Biochemist: The target is a PPC domain-containing protein, possibly just one domain of it, and the binder is a 67-residue minibinder.

Target sequence: MREVELGDGDRRVLVVVVDKGEDAVAAVNEVAQRHDIRGARVTAVGGFASADLGYFEREKRDYRTIPVREQVEVLSLLGDIAENEGKPALHVHAVLGRRDGSTVGGHLLHGEVWPTLEVIISEVGASLAKRVDQETGLALLAGTTAP

Starting binder: SKEFYREAEPLMEAYLNEVESNGYSEEEEAEASTPFYRKLRKLSREYGENLDLQELVQLYEAWKKSR

Where do they meet?

Structural biologist: Mostly along the target's strands. Binder helix 2 follows the target from Asp62 to Glu70 and reaches Arg98, while helix 3 covers the target's Val25, Leu109 and His110. Every structure and binding effect we discuss is predicted by computation, not measured.

Biochemist: The first step changes arginine 41 to lysine in helix 2 and glutamine 54 to glutamate in helix 3. What happens?

Structural biologist: The pair is superior by the score and is carried forward. Lys41 keeps the salt bridge to the target's Asp62. Glu54 still rests on target Val25 but gives up Leu109 and a hydrogen bond to the Leu108 backbone. Elsewhere, binder Glu26 gains packing against the target's Pro67 and Val68. Neither substitution can be credited alone.

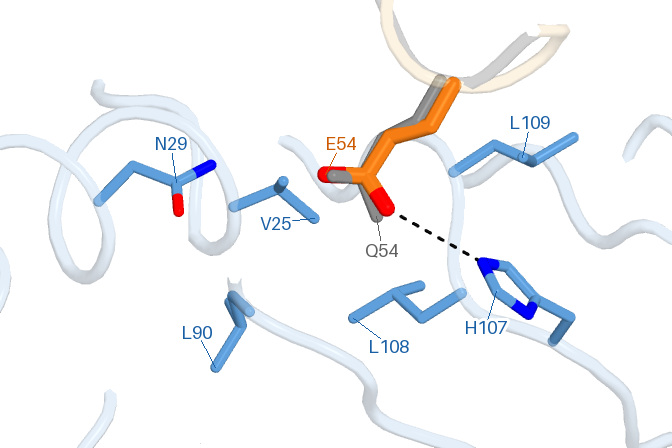
Glutamine 54 to glutamate near target Val25, Leu108 and Leu109, with the old side chain gray, the new one orange and target residues blue. Only one of the repeated predictions is pictured each time, with dashes for its possible hydrogen bonds; a bond that most other predictions lack is treated as absent in the text.

Biochemist: What about glutamate 26 to aspartate, in helix 2?

Structural biologist: By the score, it is far inferior to the best design so far. Glu26 lies against the target's Pro67, Val68 and Arg69, hydrogen-bonds to the Arg69 backbone and forms a salt bridge with Arg98. Aspartate, one carbon shorter, apparently cannot reach these partners, yet stays near the like charge of target Glu70.

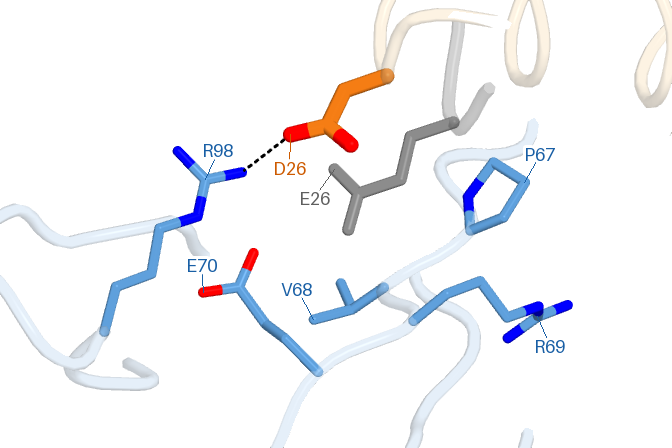
Glutamate 26 to aspartate, with target Arg69, Glu70 and Arg98.

Biochemist: And glutamate 26 to tyrosine?

Structural biologist: That is far inferior by the score. Tyrosine keeps the packing and backbone hydrogen bond with target Arg69, but loses Pro67, Val68 and the Arg98 salt bridge. Reaching Arg69 seems insufficient by itself.

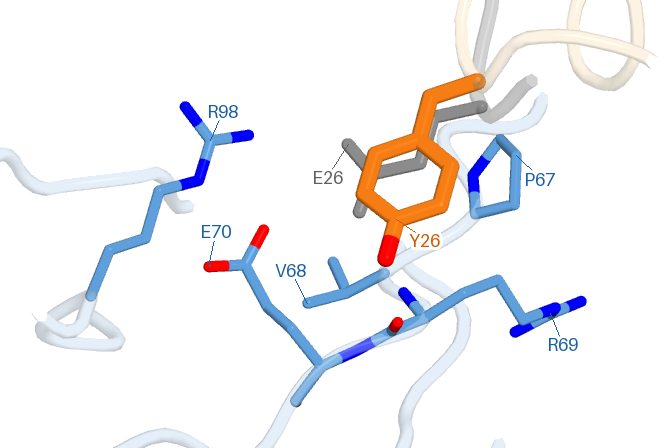
Glutamate 26 to tyrosine, with target Pro67, Arg69 and Arg98.

Biochemist: Next come glutamate 29 to glutamine and threonine 34 to histidine, both in helix 2.

Structural biologist: Together they are far inferior by the score. Glu29 normally pairs with target Arg69, and Thr34 hydrogen-bonds to the side chain and backbone of target Thr65. The variant cannot be placed reliably, so its contacts are unknown. A bulky ring may fit poorly so close to the strand, but either change could be responsible.

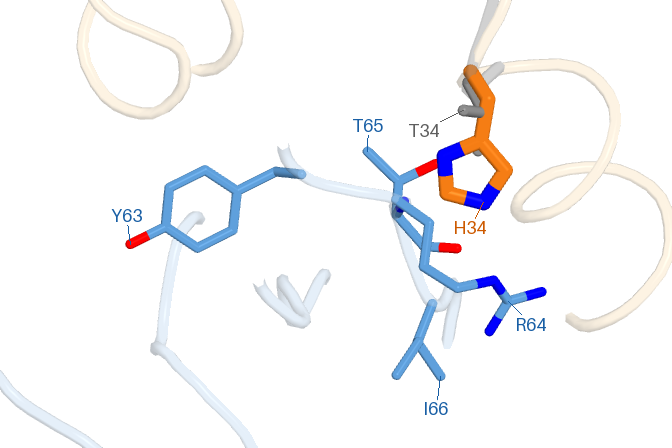
Threonine 34 to histidine, overlaid on the earlier design's pose beside target Arg64 and Thr65.

Biochemist: How does glutamate 61 to tryptophan fare, in helix 3?

Structural biologist: It is superior by the score and joins Lys41 and Glu54 in the best design so far. Glu61 touches the target's His110 but sits near its negatively charged Asp52. Tryptophan keeps the His110 contact and hydrogen-bonds to Asp52, as its ring NH allows. Trading repulsion for a hydrogen bond plausibly explains the gain.

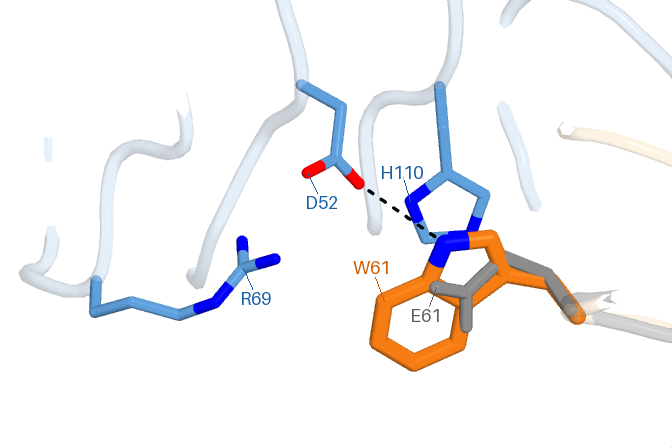
Glutamate 61 to tryptophan, with target Asp52 and His110.

Biochemist: With Trp61 in place, what does glutamate 26 to aspartate do?

Structural biologist: The result is inferior by the score. Asp26 touches target Arg69 this time, but the backbone hydrogen bond and the bridge to Arg98 are missing, again suggesting too short a reach.

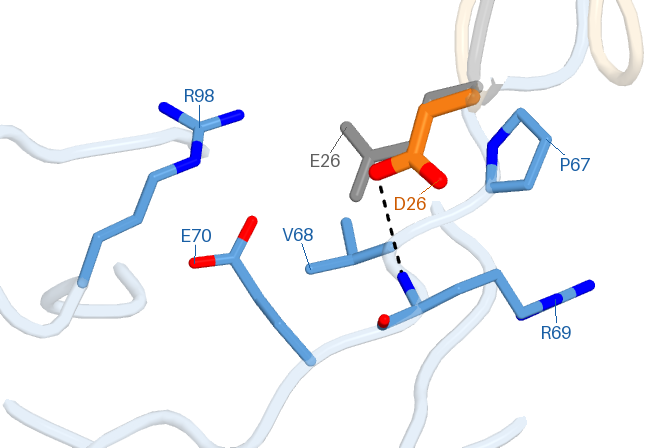
Glutamate 26 to aspartate, beside target Pro67, Arg69 and Arg98.

Biochemist: What of glutamate 54 to lysine with glutamine 58 to glutamate, in helix 3?

Structural biologist: That step is far inferior by the score. Both original residues lean on target Val25. In the best design so far, Glu54 also hydrogen-bonds to target Asn29, and Gln58 to target Asp23 and the Leu109 backbone. Neither replacement holds a stable contact, and the binder shifts. Glu58 cannot donate hydrogen bonds as an amide does and may repel Asp23, though Lys54 could contribute too.

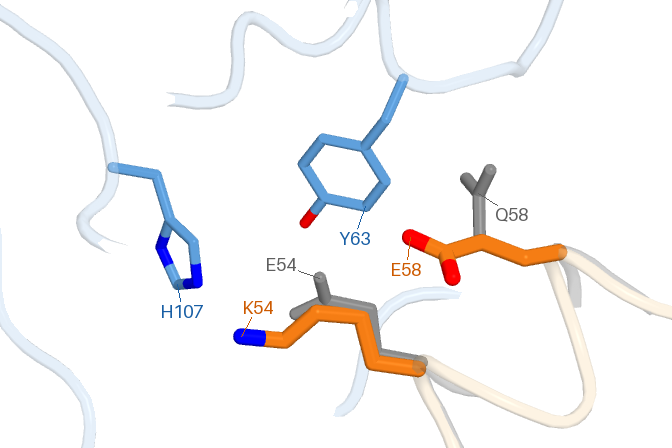
Glutamate 54 to lysine and glutamine 58 to glutamate, with the old binder overlaid on the new pose near target Tyr63 and His107.

Biochemist: And glutamate 29 to aspartate?

Structural biologist: It is about level by the score, so Glu29 stays. Aspartate preserves both the packing on target Pro67 and the salt bridge to Arg69, so a shorter acid seems adequate here.

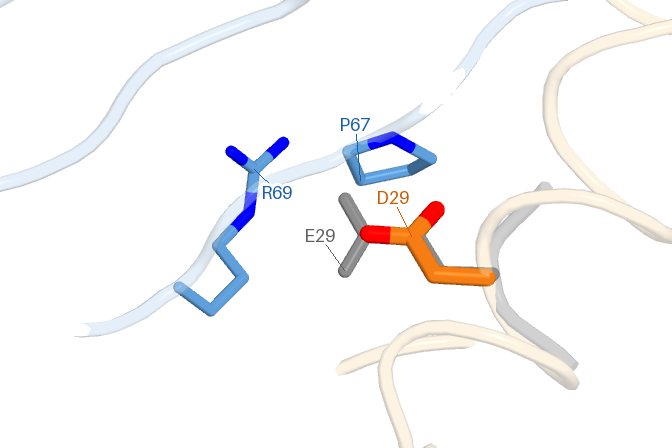
Glutamate 29 to aspartate, with target Pro67 and Arg69.

Biochemist: Now glutamate 26 to arginine, together with lysine 41 to threonine?

Structural biologist: By the score, the pair is far inferior. Arg26 still touches target Pro67, but puts a positive charge beside Arg98, formerly a salt-bridge partner. Thr41 loses the bridge to target Asp62. Both losses may matter.

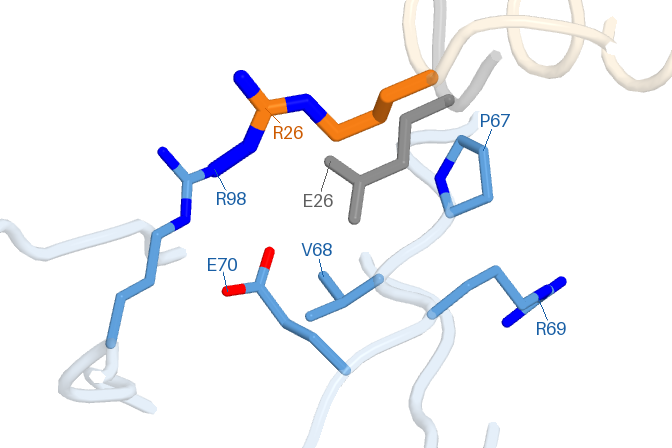
Glutamate 26 to arginine, with target Pro67 and Arg98.

Biochemist: What does glutamate 26 to lysine do alone?

Structural biologist: It too is far inferior by the score. Lysine gains a salt bridge to target Glu70, but loses glutamate's packing and backbone hydrogen bond and faces the like charge of Arg98. The new pairing apparently cannot compensate.

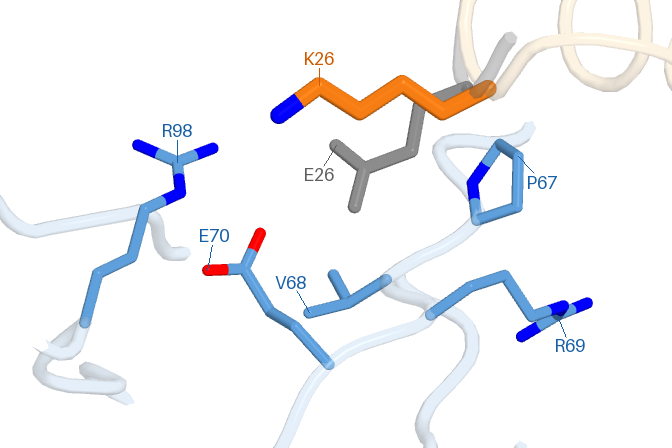
Glutamate 26 to lysine, with target Glu70 and Arg98.

Biochemist: How about glutamate 26 to aspartate with lysine 41 to arginine?

Structural biologist: This comes out inferior by the score. The restored Arg41 bridges to target Asp62 just as lysine does, while Asp26 is left with only the nearby negative charge of target Glu70. Given its earlier results, Asp26 is the likelier cause.

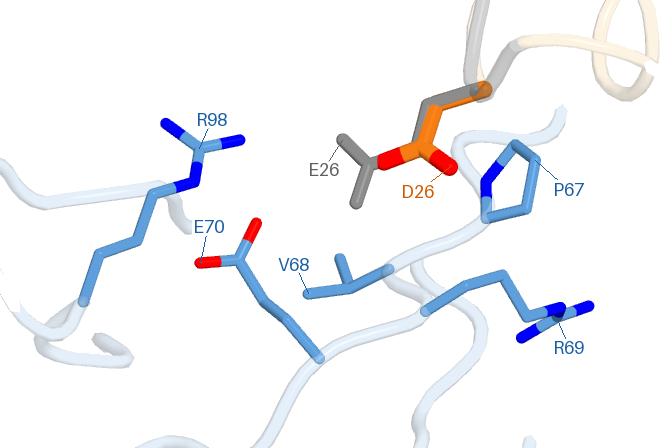
Glutamate 26 to aspartate, near target Val68, Glu70 and Arg98.

Biochemist: Then glutamate 27 to glutamine in helix 2, with leucine 53 to glutamine in helix 3?

Structural biologist: The design is essentially unchanged by the score, and neither is kept. Gln27 gives up a salt bridge to target Arg64. Gln53 lies against the target's Tyr63 and Leu109 as leucine does, and swaps packing on Thr65 for a hydrogen bond. Binder Glu54 and Trp61 gain packing while Ser33 and Thr34 lose contacts, so the effects may cancel.

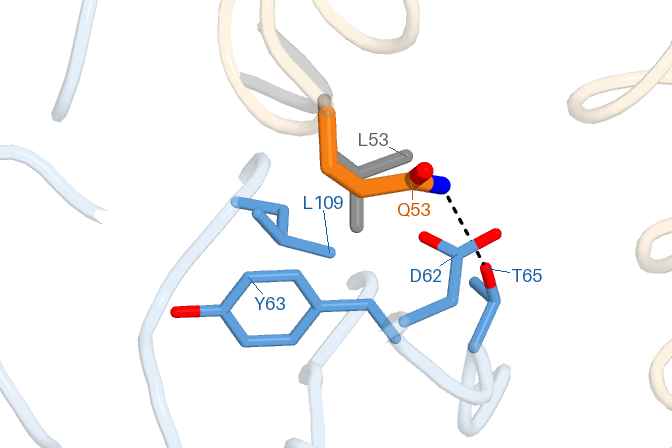
Leucine 53 to glutamine, with target Tyr63, Thr65 and Leu109.

Biochemist: What follows from glutamate 26 to aspartate plus glutamate 29 to threonine?

Structural biologist: A design far inferior by the score. Asp26 loses its hold on the target's Arg98 and Arg69 backbone. Thr29 keeps target Pro67 but cannot form the Arg69 salt bridge. Releasing both arginines may compound the cost.

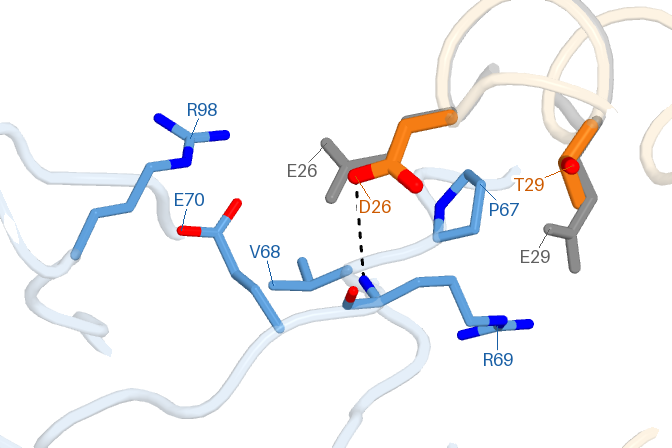
Glutamate 26 to aspartate and glutamate 29 to threonine, with target Pro67, Arg69 and Arg98.

Biochemist: And glutamate 27 to glutamine with glutamate 29 to lysine?

Structural biologist: They are inferior by the score. Their salt bridges to target Arg64 and Arg69 disappear, and binder Glu26 loses its packing. Binder Glu20 picks up the Arg69 pairing, but that seems insufficient.

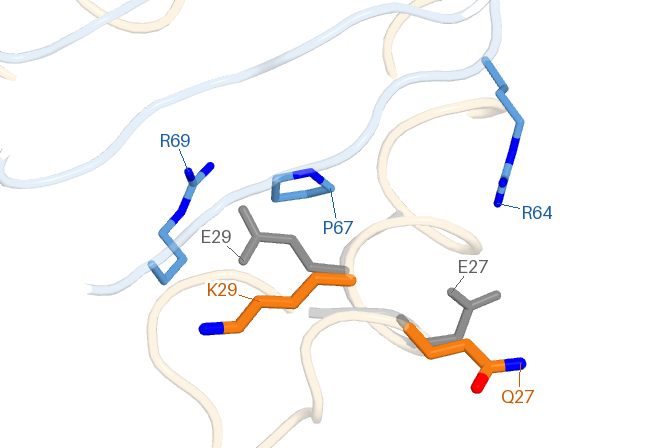
Glutamate 27 to glutamine and glutamate 29 to lysine, with target Arg64, Pro67 and Arg69.

Biochemist: In helix 3, what does valine 57 to tyrosine bring?

Structural biologist: Roughly a tie by the score, so valine remains. Valine touches target Leu109, and the larger ring also reaches Asp52 and Thr65. However, binder Leu53 loses target Thr65, and binder Glu54 trades target Val25 and Asn29 for His107. The bulk appears mainly to redistribute contacts.

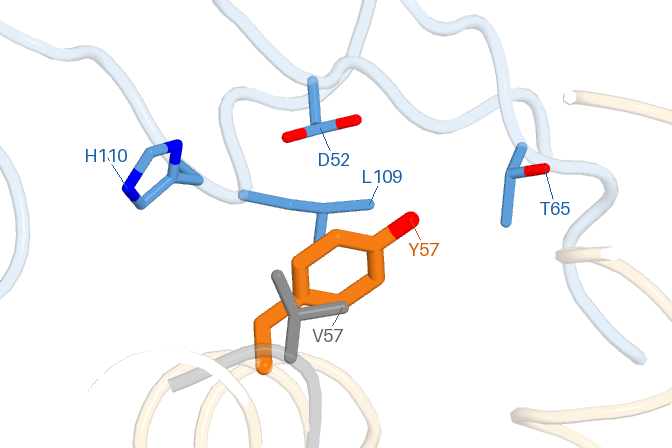
Valine 57 to tyrosine, with target Asp52, Thr65 and Leu109.

Biochemist: What about glutamate 26 to aspartate alongside glutamate 27 to aspartate?

Structural biologist: By the score, that is inferior. Both charges are preserved, yet the salt bridges to target Arg98 and Arg64 are lost, presumably because the shorter side chains cannot span the gaps.

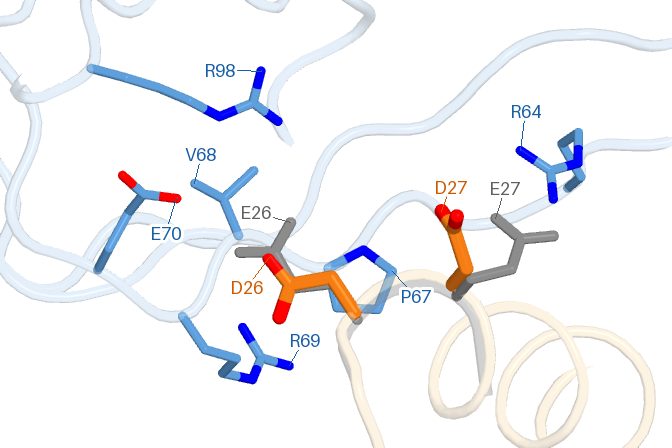
Glutamate 26 to aspartate and glutamate 27 to aspartate, with target Arg64, Arg69 and Arg98.

Biochemist: And arginine 38 to asparagine, in helix 2?

Structural biologist: It is comparable by the score and is not adopted. Arg38 bridges to the target's Glu57 and Asp62 and hydrogen-bonds to its Tyr63 backbone, whereas asparagine makes no lasting contact. Removing a positive charge near target Lys60 might help, but the contacts don't really explain this tolerance.

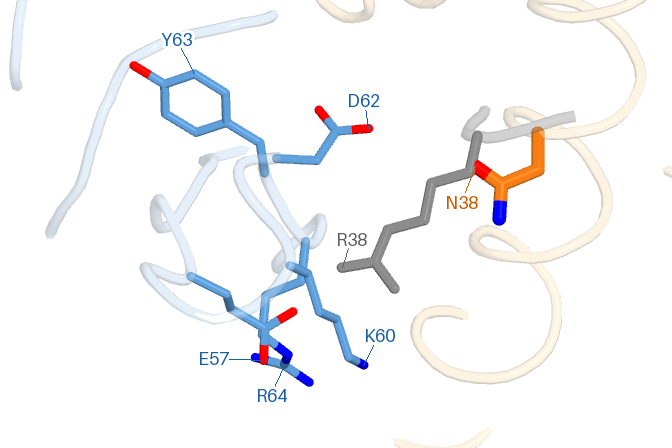
Arginine 38 to asparagine, with target Glu57, Lys60 and Asp62.

Biochemist: How do glutamate 29 to aspartate and leucine 53 to valine fare together?

Structural biologist: They are about even by the score, and neither is carried forward. Asp29 keeps target Pro67 but here lacks the Arg69 salt bridge, suggesting that bridge is dispensable. The smaller Val53 loses target Thr65 while holding Tyr63 and Leu109.

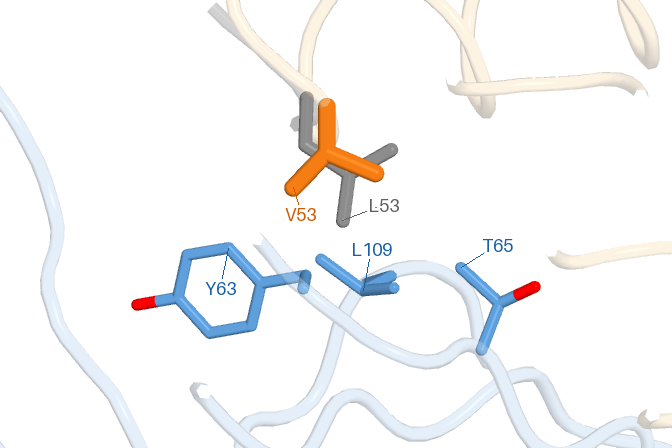
Leucine 53 to valine, with target Tyr63, Thr65 and Leu109.

Biochemist: Which design is best overall?

Structural biologist: The one combining arginine 41 to lysine, glutamine 54 to glutamate and glutamate 61 to tryptophan. It is far superior to the start by the score, and its interface is predicted with confidence.

Final binder: SKEFYREAEPLMEAYLNEVESNGYSEEEEAEASTPFYRKLKKLSREYGENLDLEELVQLYWAWKKSR

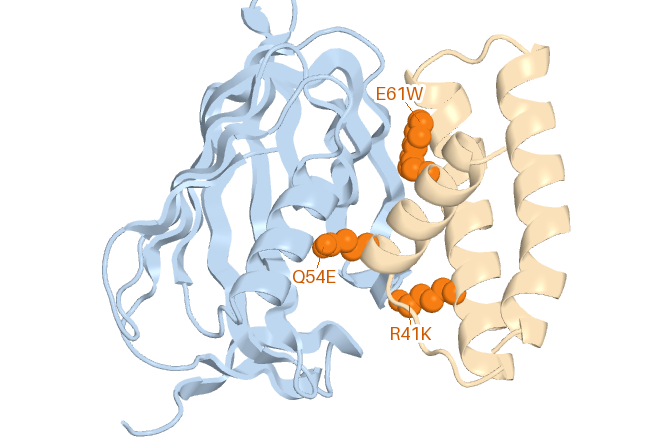
The final complex, with the target pale blue, the binder pale orange and the substituted Lys41, Glu54 and Trp61 side chains as orange spheres.

Biochemist: So what does this target want from a binder?

Structural biologist: On helix 2, the predictions favor glutamate at 26, which seems to have both the charge and the length for the target's Arg98 and Arg69 backbone. On helix 3, they favor tryptophan over glutamate at 61, beside target Asp52 and His110. Lys41 and Glu54 are favored as a pair. They also support keeping the hydrogen-bonding Thr34 and Gln58, though that evidence comes only from paired substitutions.

There is more freedom elsewhere: binder position 29 accepts either acid, 38 accepts asparagine, and 53 and 57 tolerate different side chains that still cover target Leu109. The predictions disfavor a shorter, aromatic or positive residue at 26. Less certainly, they argue against removing the acid at 29, or combining a positive residue at 54 with an acid at 58.